# A nanobody against a bacterial plasmid stabilization system protein

The starting design is a nanobody (VHH) that sets all three of its CDR loops against its target, a bacterial plasmid stabilization system protein.

Target sequence: MYRVVIQPTAFKLLKEISDRRILKKISDRIDKLKESPEIQGKPLLGELDGYYSVRAVGQRYRIIYAIEQAQVTVMIVALGIRKDGSKQDVYALAKKLLRLGLLDESEEDQDDD

Starting nanobody: EVQLLESGGGLVQPGGSLRLSCAASGFTVGSYLMSWVRQAPGKGPEWVSAIGARSKETDYADSVKGRFTISRDNSKNTLYLQMNSLRAEDTAVYYCAKFVISGGDLDDYRGQGTLVTVSS

Structure prediction before any mutation:
């Protein structure tokens, strides 16, 4: 069973959802990714190669995630709606984080003490 | 057992700076979404900042952007909050928090907190 971790961009959307029923449905969908996440989501291509998406609340929301098999962890990197041409589009947010080097940290953080 | 121990609070003048620390044990801070939450006297908790698991992604509440910086040192298993340009409204008990999804709910684990008082 995988551990699920929410990253800040996805967490921000969760904090902004005022409808508790929608929030619960999204959280339930995320929780299901603990089991066999690799067969639940659609593998993404191109710039987001290596990431997956699943739908939540019918087709209203997308959850973008990565699977870190060595750490047995599902990383929820972005969450939101599909809104072509918008900065709020969930795929655009994920691509922005990736281009800024914010989704991947292959070496340990260095502390500036 | 999961433990979080905040420190570095104190009395500081407006415009001053403090660096808060959160020493963690029982888990690796770099493996979770970690955040700072504060609670001013007589108010509910207010989220302040977050840093992502195994990533450089950070986020801040609008009230602290440009003044506060979250960071972590994985070798010391410690989370930090650098607070600059402090204001009276920053007076609060500051908690570090580990966020998890548990049973379809978003929960947190907090330490005991460290008091920051900003006063003339």

Numbering is sequential along each chain, not by an antibody scheme, and residues are the binder's unless assigned to the target. Leu33, Trp47, Phe99 and Leu106 gather around target Phe11. In CDR2, Glu57 hydrogen-bonds to target Thr9 and Arg54 pairs with target Glu68, while Ile101 of CDR3 rests against target Ile6 and Ile30. All structures and binding effects here, however plausible, are computed predictions rather than measurements.

Each mutant is built on and compared with the baseline, the best design so far.

1. How do Leu33Thr, Ala53Phe and Arg54Leu together alter the interaction with the target? It is predicted to diminish, so the baseline stays. Thr33 gains hydrogen bonds to target Ile6 and Gln7 but leaves target Phe11, and Leu54 cannot keep the salt bridge to target Glu68. Phe53 finds new packing around target Val5 and Met75. The whole pose shifts, and no single substitution can be blamed.

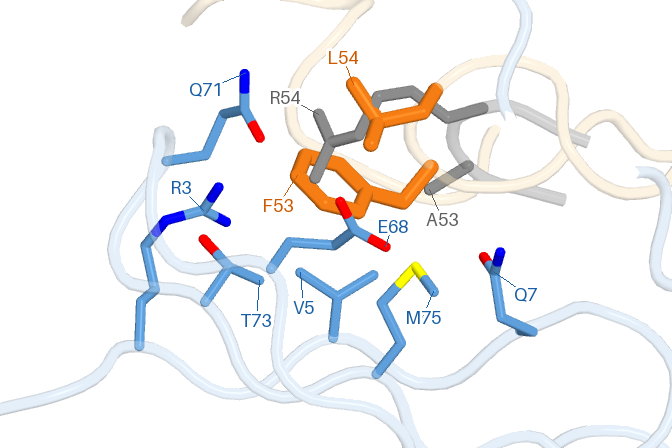
Arg54Leu and Ala53Phe near target Val5, Glu68 and Met75, with old side chains gray, new ones orange and target residues blue. The close-ups each come from a single predicted structure, whose polar contacts are dashed; some don't hold up in repeat predictions, and the text doesn't count them.

2. What's the verdict on Leu33Ile, Gly52Leu and Ile101Gly? Unfavourable, with far weaker predicted binding. The mutant cannot be placed reliably, so its contacts are unknown. In the baseline, Leu33 and Ile101 cover hydrophobic patches and Gly52 just brushes target Gln7 and Pro8, so lost packing and added crowding are both possible causes.

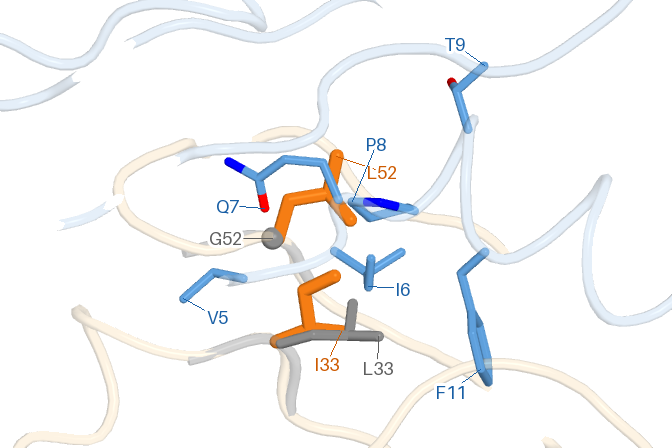
Leu33Ile and Gly52Leu laid onto the baseline pose, near target Gln7, Pro8 and Phe11.

3. Does Glu57Ser strengthen binding? No, modelled binding gets much weaker. Glutamate hydrogen-bonds to both the backbone and side chain of target Thr9 and touches target Leu97. Serine stays against target Pro8 but loses those contacts, probably because it is too short.

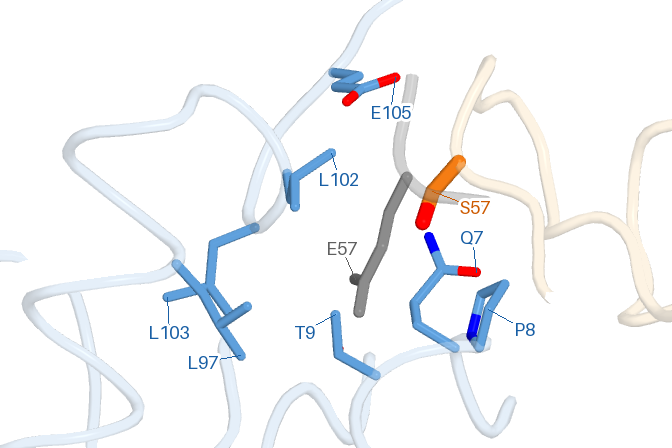
Glu57Ser beside target Pro8, Thr9 and Leu97.

4. Does binding get worse or better with Ser55Thr and Phe99Tyr? Better, by prediction, and this mutant becomes the baseline. Residue 55 moves its hydrogen bond from the backbone of target Leu102 to target Gln7, while Tyr99 keeps an aromatic ring against target Phe11. Nearby, Arg54 is no longer close to the like-charged target Arg3 and gains a salt bridge to target Glu105. Either substitution could be responsible.

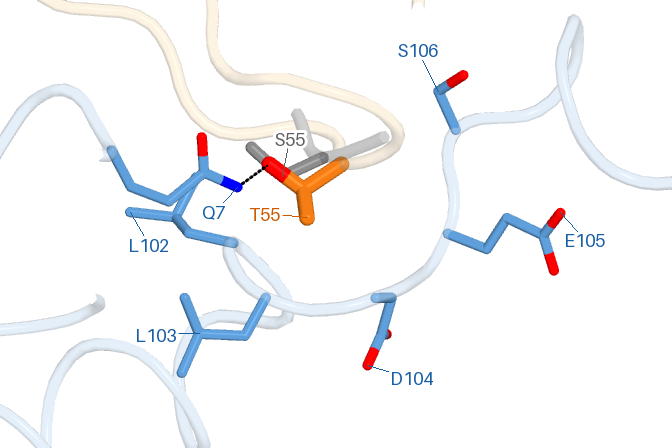
Ser55Thr among target Gln7, Leu102 and Leu103.

5. What is the expected outcome of Ala53Phe, Lys56Arg and Gly103Tyr? Greatly diminished binding, with no trustworthy model of the complex. In the baseline, Ala53 lies against target Val5, Lys56 runs along target Asp104 and Glu105, and the Gly103 backbone bonds to target Lys24. Each substitution adds bulk, which these sites may not accommodate.

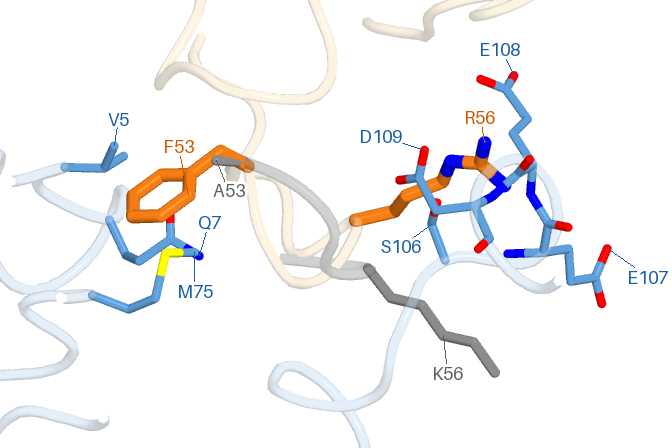
Lys56Arg and Ala53Phe laid onto the baseline pose, near target Val5, Gln7, Met75 and Ser106.

6. How do Gly30Arg, Arg54Leu and Ile101Tyr alter the interaction? The modelled interaction is enhanced, and all three are carried forward. Where glycine hardly reaches the target, Arg30 forms a salt bridge to Glu105 and hydrogen bonds to Ser106 in the target's acidic tail. Leu54 gives up its predecessor's salt bridges but nestles against target Glu68, Gln71 and Met75. Tyr101 keeps contact with target Ile6, adds target Val4 and Ile30, and hydrogen-bonds to target Asp31 and the backbone of target Ser27. A ring tipped with a hydroxyl seems well suited to this greasy patch with a polar rim, though the credit cannot be divided.

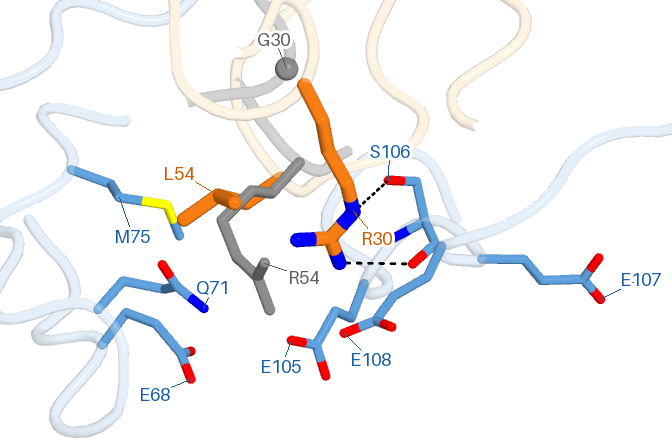
Arg54Leu and Gly30Arg with target Glu68, Met75, Glu105 and Ser106.

7. What's the verdict on Glu57Ser with Tyr101Leu? Strongly unfavourable: predicted binding falls sharply. Ser57 again lacks the hydrogen bonds to target Thr9. Leu101 still touches target Ile30 and Asp31 but has no hydroxyl to bond with. Since Glu57Ser is already costly alone, the leucine's share is uncertain.

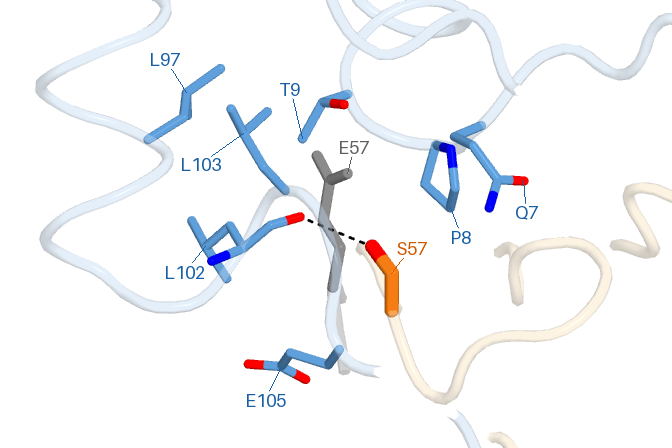
Glu57Ser near target Pro8, Thr9 and Leu102.

8. Do Leu54Arg and Glu57His strengthen binding? No, computed binding stays about the same, and the baseline is kept. Arg54 regains the salt bridge to target Glu68 but leaves target Met75. His57 preserves the hydrogen bonds to target Thr9 and lies against target Leu97, Leu102 and Leu103. This suggests that position 57 needs those bonds more than a negative charge, although the two substitutions could be offsetting each other.

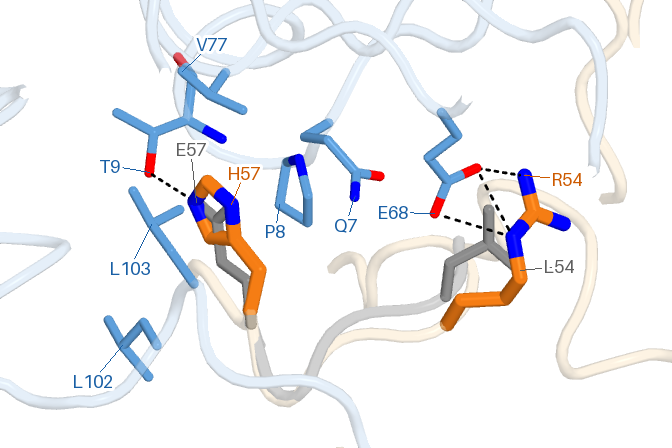
Glu57His and Leu54Arg with target Thr9, Glu68 and Leu102.

9. Is binding worse or better with Ser31Trp, Leu33Tyr and Thr58Leu? Far worse, the prediction says. In the baseline, the Ser31 backbone bonds to target Arg3, Leu33 meets target Pro8 and Phe11, and Thr58 grazes target Leu102. Large rings may overcrowd CDR1, but the mutant's placement is too uncertain to tell.

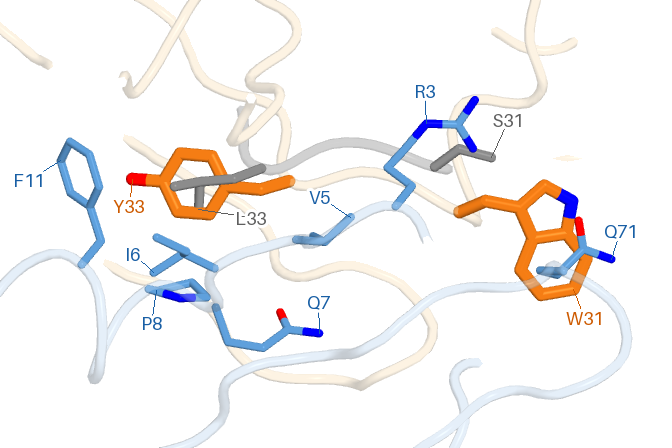
Leu33Tyr and Ser31Trp near target Arg3, Pro8 and Phe11.

10. What is the expected outcome of Leu106Ile? Probably unchanged binding, so Leu106 stays. Both isomers contact target Ile6 and Phe11, and this site appears indifferent to where the side chain branches.

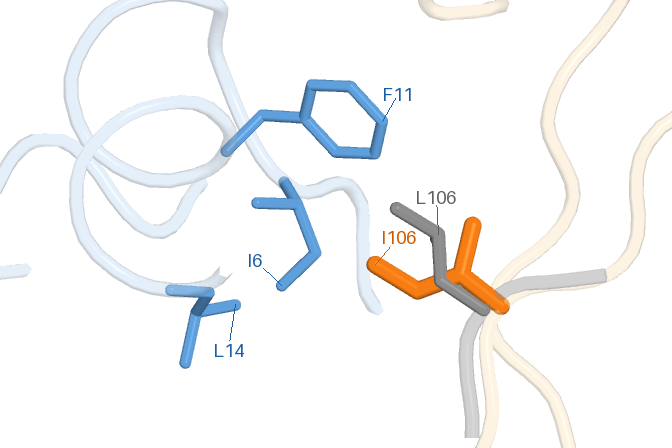
Leu106Ile beside target Ile6, Phe11 and Leu14.

11. How does Asp108Glu alter the interaction? It is predicted to be enhanced, and the mutant becomes the baseline. Neither acid makes lasting contact with the target, and elsewhere Lys56 and Glu57 lose touch with target Leu102 and Leu97, respectively. The contacts do not explain this gain.

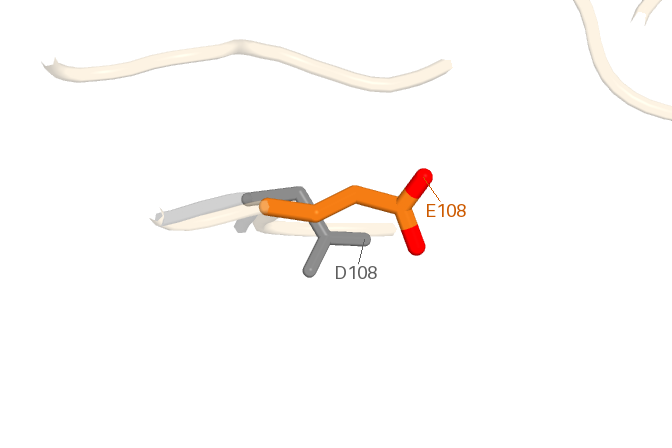
Asp108Glu, with no target residue close enough to be drawn.

12. What's the verdict on Glu57Ser in this baseline? Unfavourable, with weaker computed binding. Serine bonds to the backbone of target Leu102 but lets go of target Pro8 and Thr9. Arg30 also trades its links to target Glu105 and Ser106 for a salt bridge to target Glu107, so the disturbance seems to spread along the tail.

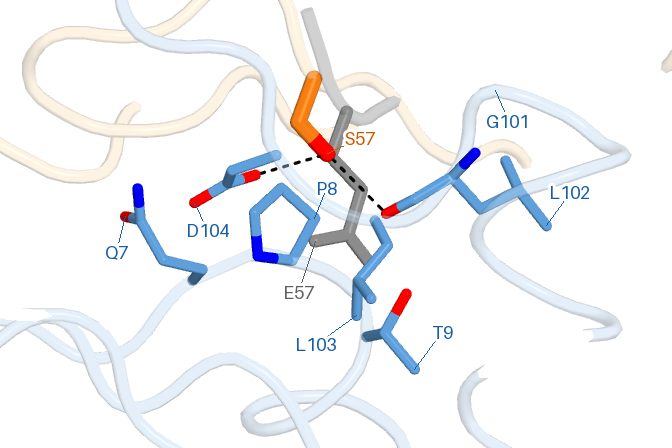
Glu57Ser with target Pro8, Thr9 and Leu102.

13. Does Leu33Ile strengthen binding? No, binding is predicted to get far weaker. Leucine contacts target Pro8 and Phe11, whereas isoleucine lies along target Val5, Ile6 and Gln7. Tyr99 also parts from target Phe11, and Thr55 loses its bond to target Gln7. Unlike position 106, this site appears to read shape closely: branching nearer the backbone probably unsettles the cluster around target Phe11.

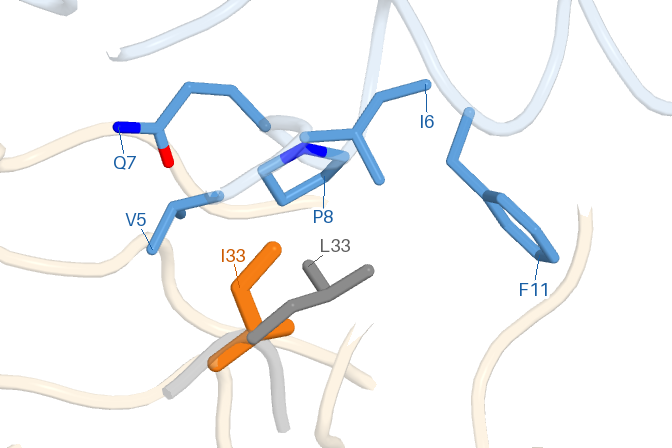
Leu33Ile among target Val5, Ile6, Gln7, Pro8 and Phe11.

14. Does binding get worse or better with Glu57Asn? Much worse, in the model. Asparagine settles against target Leu102 and Leu103, abandoning target Pro8 and Thr9, and Arg30 again loses its links to target Glu105 and Ser106. Polarity without sufficient reach is apparently not enough.

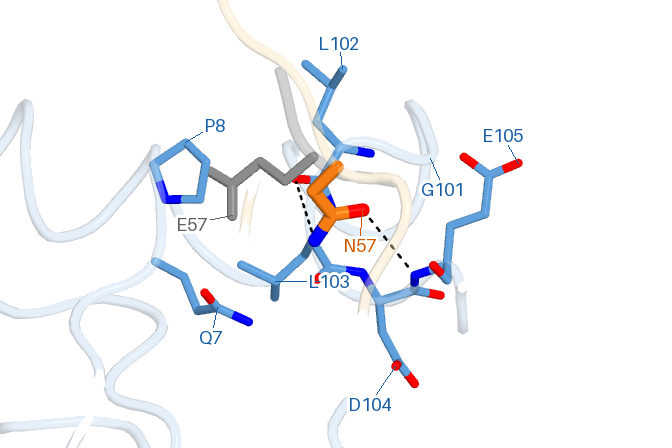
Glu57Asn near target Pro8, Leu102 and Leu103.

15. What is the expected outcome of Tyr99Ala? Probably diminished binding. The tyrosine ring leans on target Phe11, while alanine has no consistent contact with the target. With little else changing, the lost aromatic packing is the likely cause.

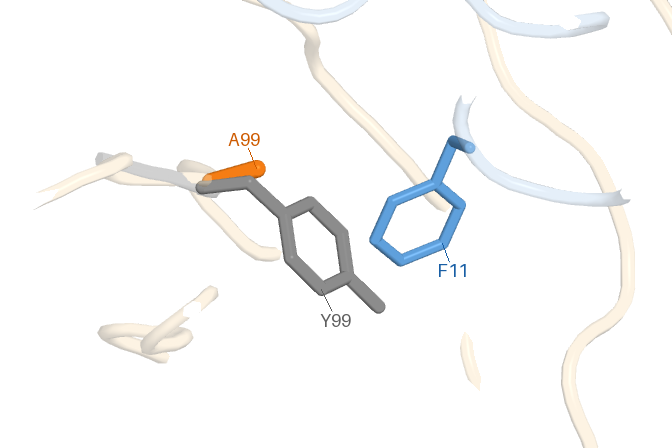
Tyr99Ala beside target Phe11.

16. How does Glu57Met alter the interaction? The predicted interaction is greatly diminished. Methionine reaches target Thr9 and fits against target Pro8, Leu97 and Leu103, yet it makes none of glutamate's hydrogen bonds to that threonine. Arg30 and Leu54 also loosen their hold on target Ser106. Reach without hydrogen bonding seems insufficient too.

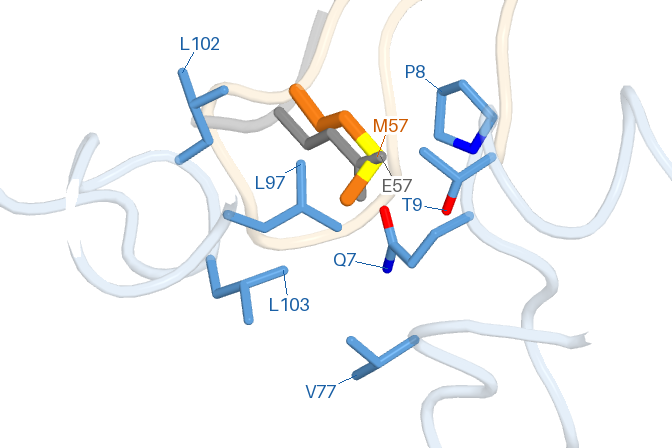
Glu57Met among target Pro8, Thr9, Leu97 and Leu103.

17. What's the verdict on Arg30His, Leu54His and Tyr101Gln? Unfavourable: modelled binding weakens. His30 touches target Asp109 but lacks arginine's salt bridges to target Glu105 and Glu108. His54 loses contact with target Glu68 and Thr73. Gln101 still bonds to target Ser27 but leaves target Ile6 and Asp31. Any of these losses could contribute.

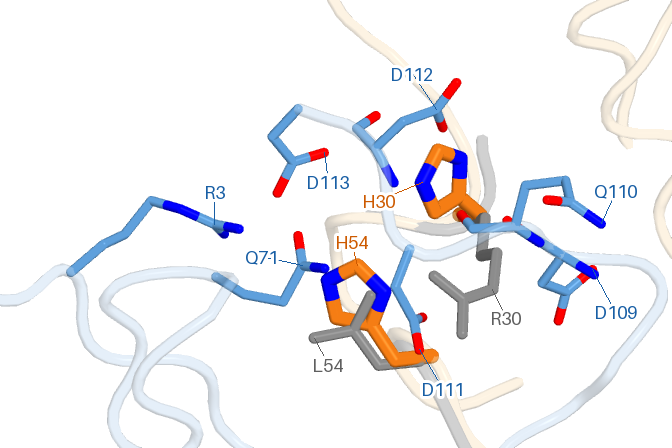
Leu54His and Arg30His near target Arg3, Gln71 and Asp109.

18. Does Ile51Leu strengthen binding? No, predicted binding stays about the same, and Ile51 is kept. Either residue only skims target Pro8, so there is presumably little to gain or lose.

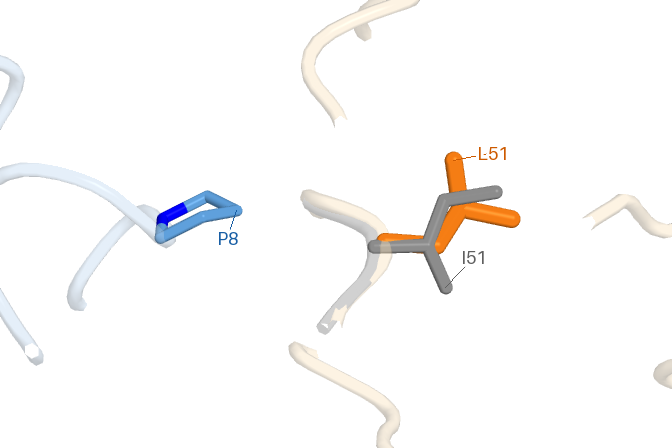
Ile51Leu near target Pro8.

The best design overall is mutant 11, which carries Gly30Arg, Arg54Leu, Ser55Thr, Phe99Tyr, Ile101Tyr and Asp108Glu. It is predicted to bind far better than the start, and its interface is modelled with confidence.

Final nanobody: EVQLLESGGGLVQPGGSLRLSCAASGFTVRSYLMSWVRQAPGKGPEWVSAIGALTKETDYADSVKGRFTISRDNSKNTLYLQMNSLRAEDTAVYYCAKYVYSGGDLDEYRGQGTLVTVSS

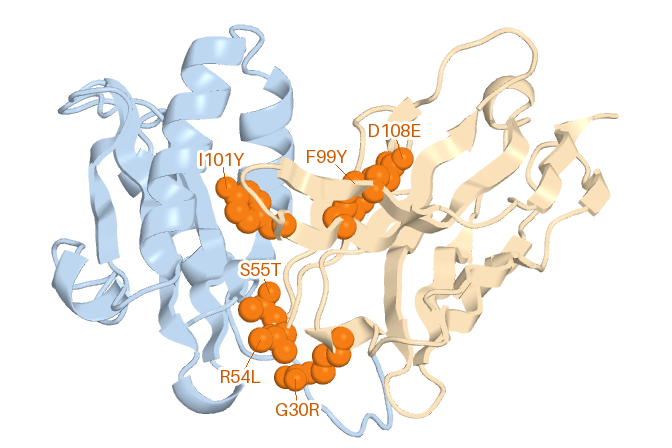
The final complex, with the target pale blue, the binder pale orange and side chains that differ from the start as orange spheres.

The predictions favor a binder that holds the target's Pro8, Thr9 and Phe11, and single substitutions point to three positions that do this. Position 33 wants leucine, with even its isomer faring badly. Position 57 wants a side chain that both reaches and hydrogen-bonds to target Thr9: glutamate, or possibly histidine. Position 99 wants an aromatic ring against target Phe11, alongside either leucine or isoleucine at 106.

On the looser evidence of combined substitutions, the predictions also favor Arg30 facing the target's acidic tail, Thr55 bonding to target Gln7, and Tyr101 spanning the hydrophobic patch and polar rim around target Ile30. Position 54 appears to accept leucine or arginine, and glutamate is preferred at binder position 108 for no visible reason. Avoid serine, asparagine or methionine at 57, isoleucine at 33 and alanine at 99. Be wary of smaller side chains at 101 and of added bulk at 31, 52, 53 or 103, which appear only in combinations predicted to bind more weakly.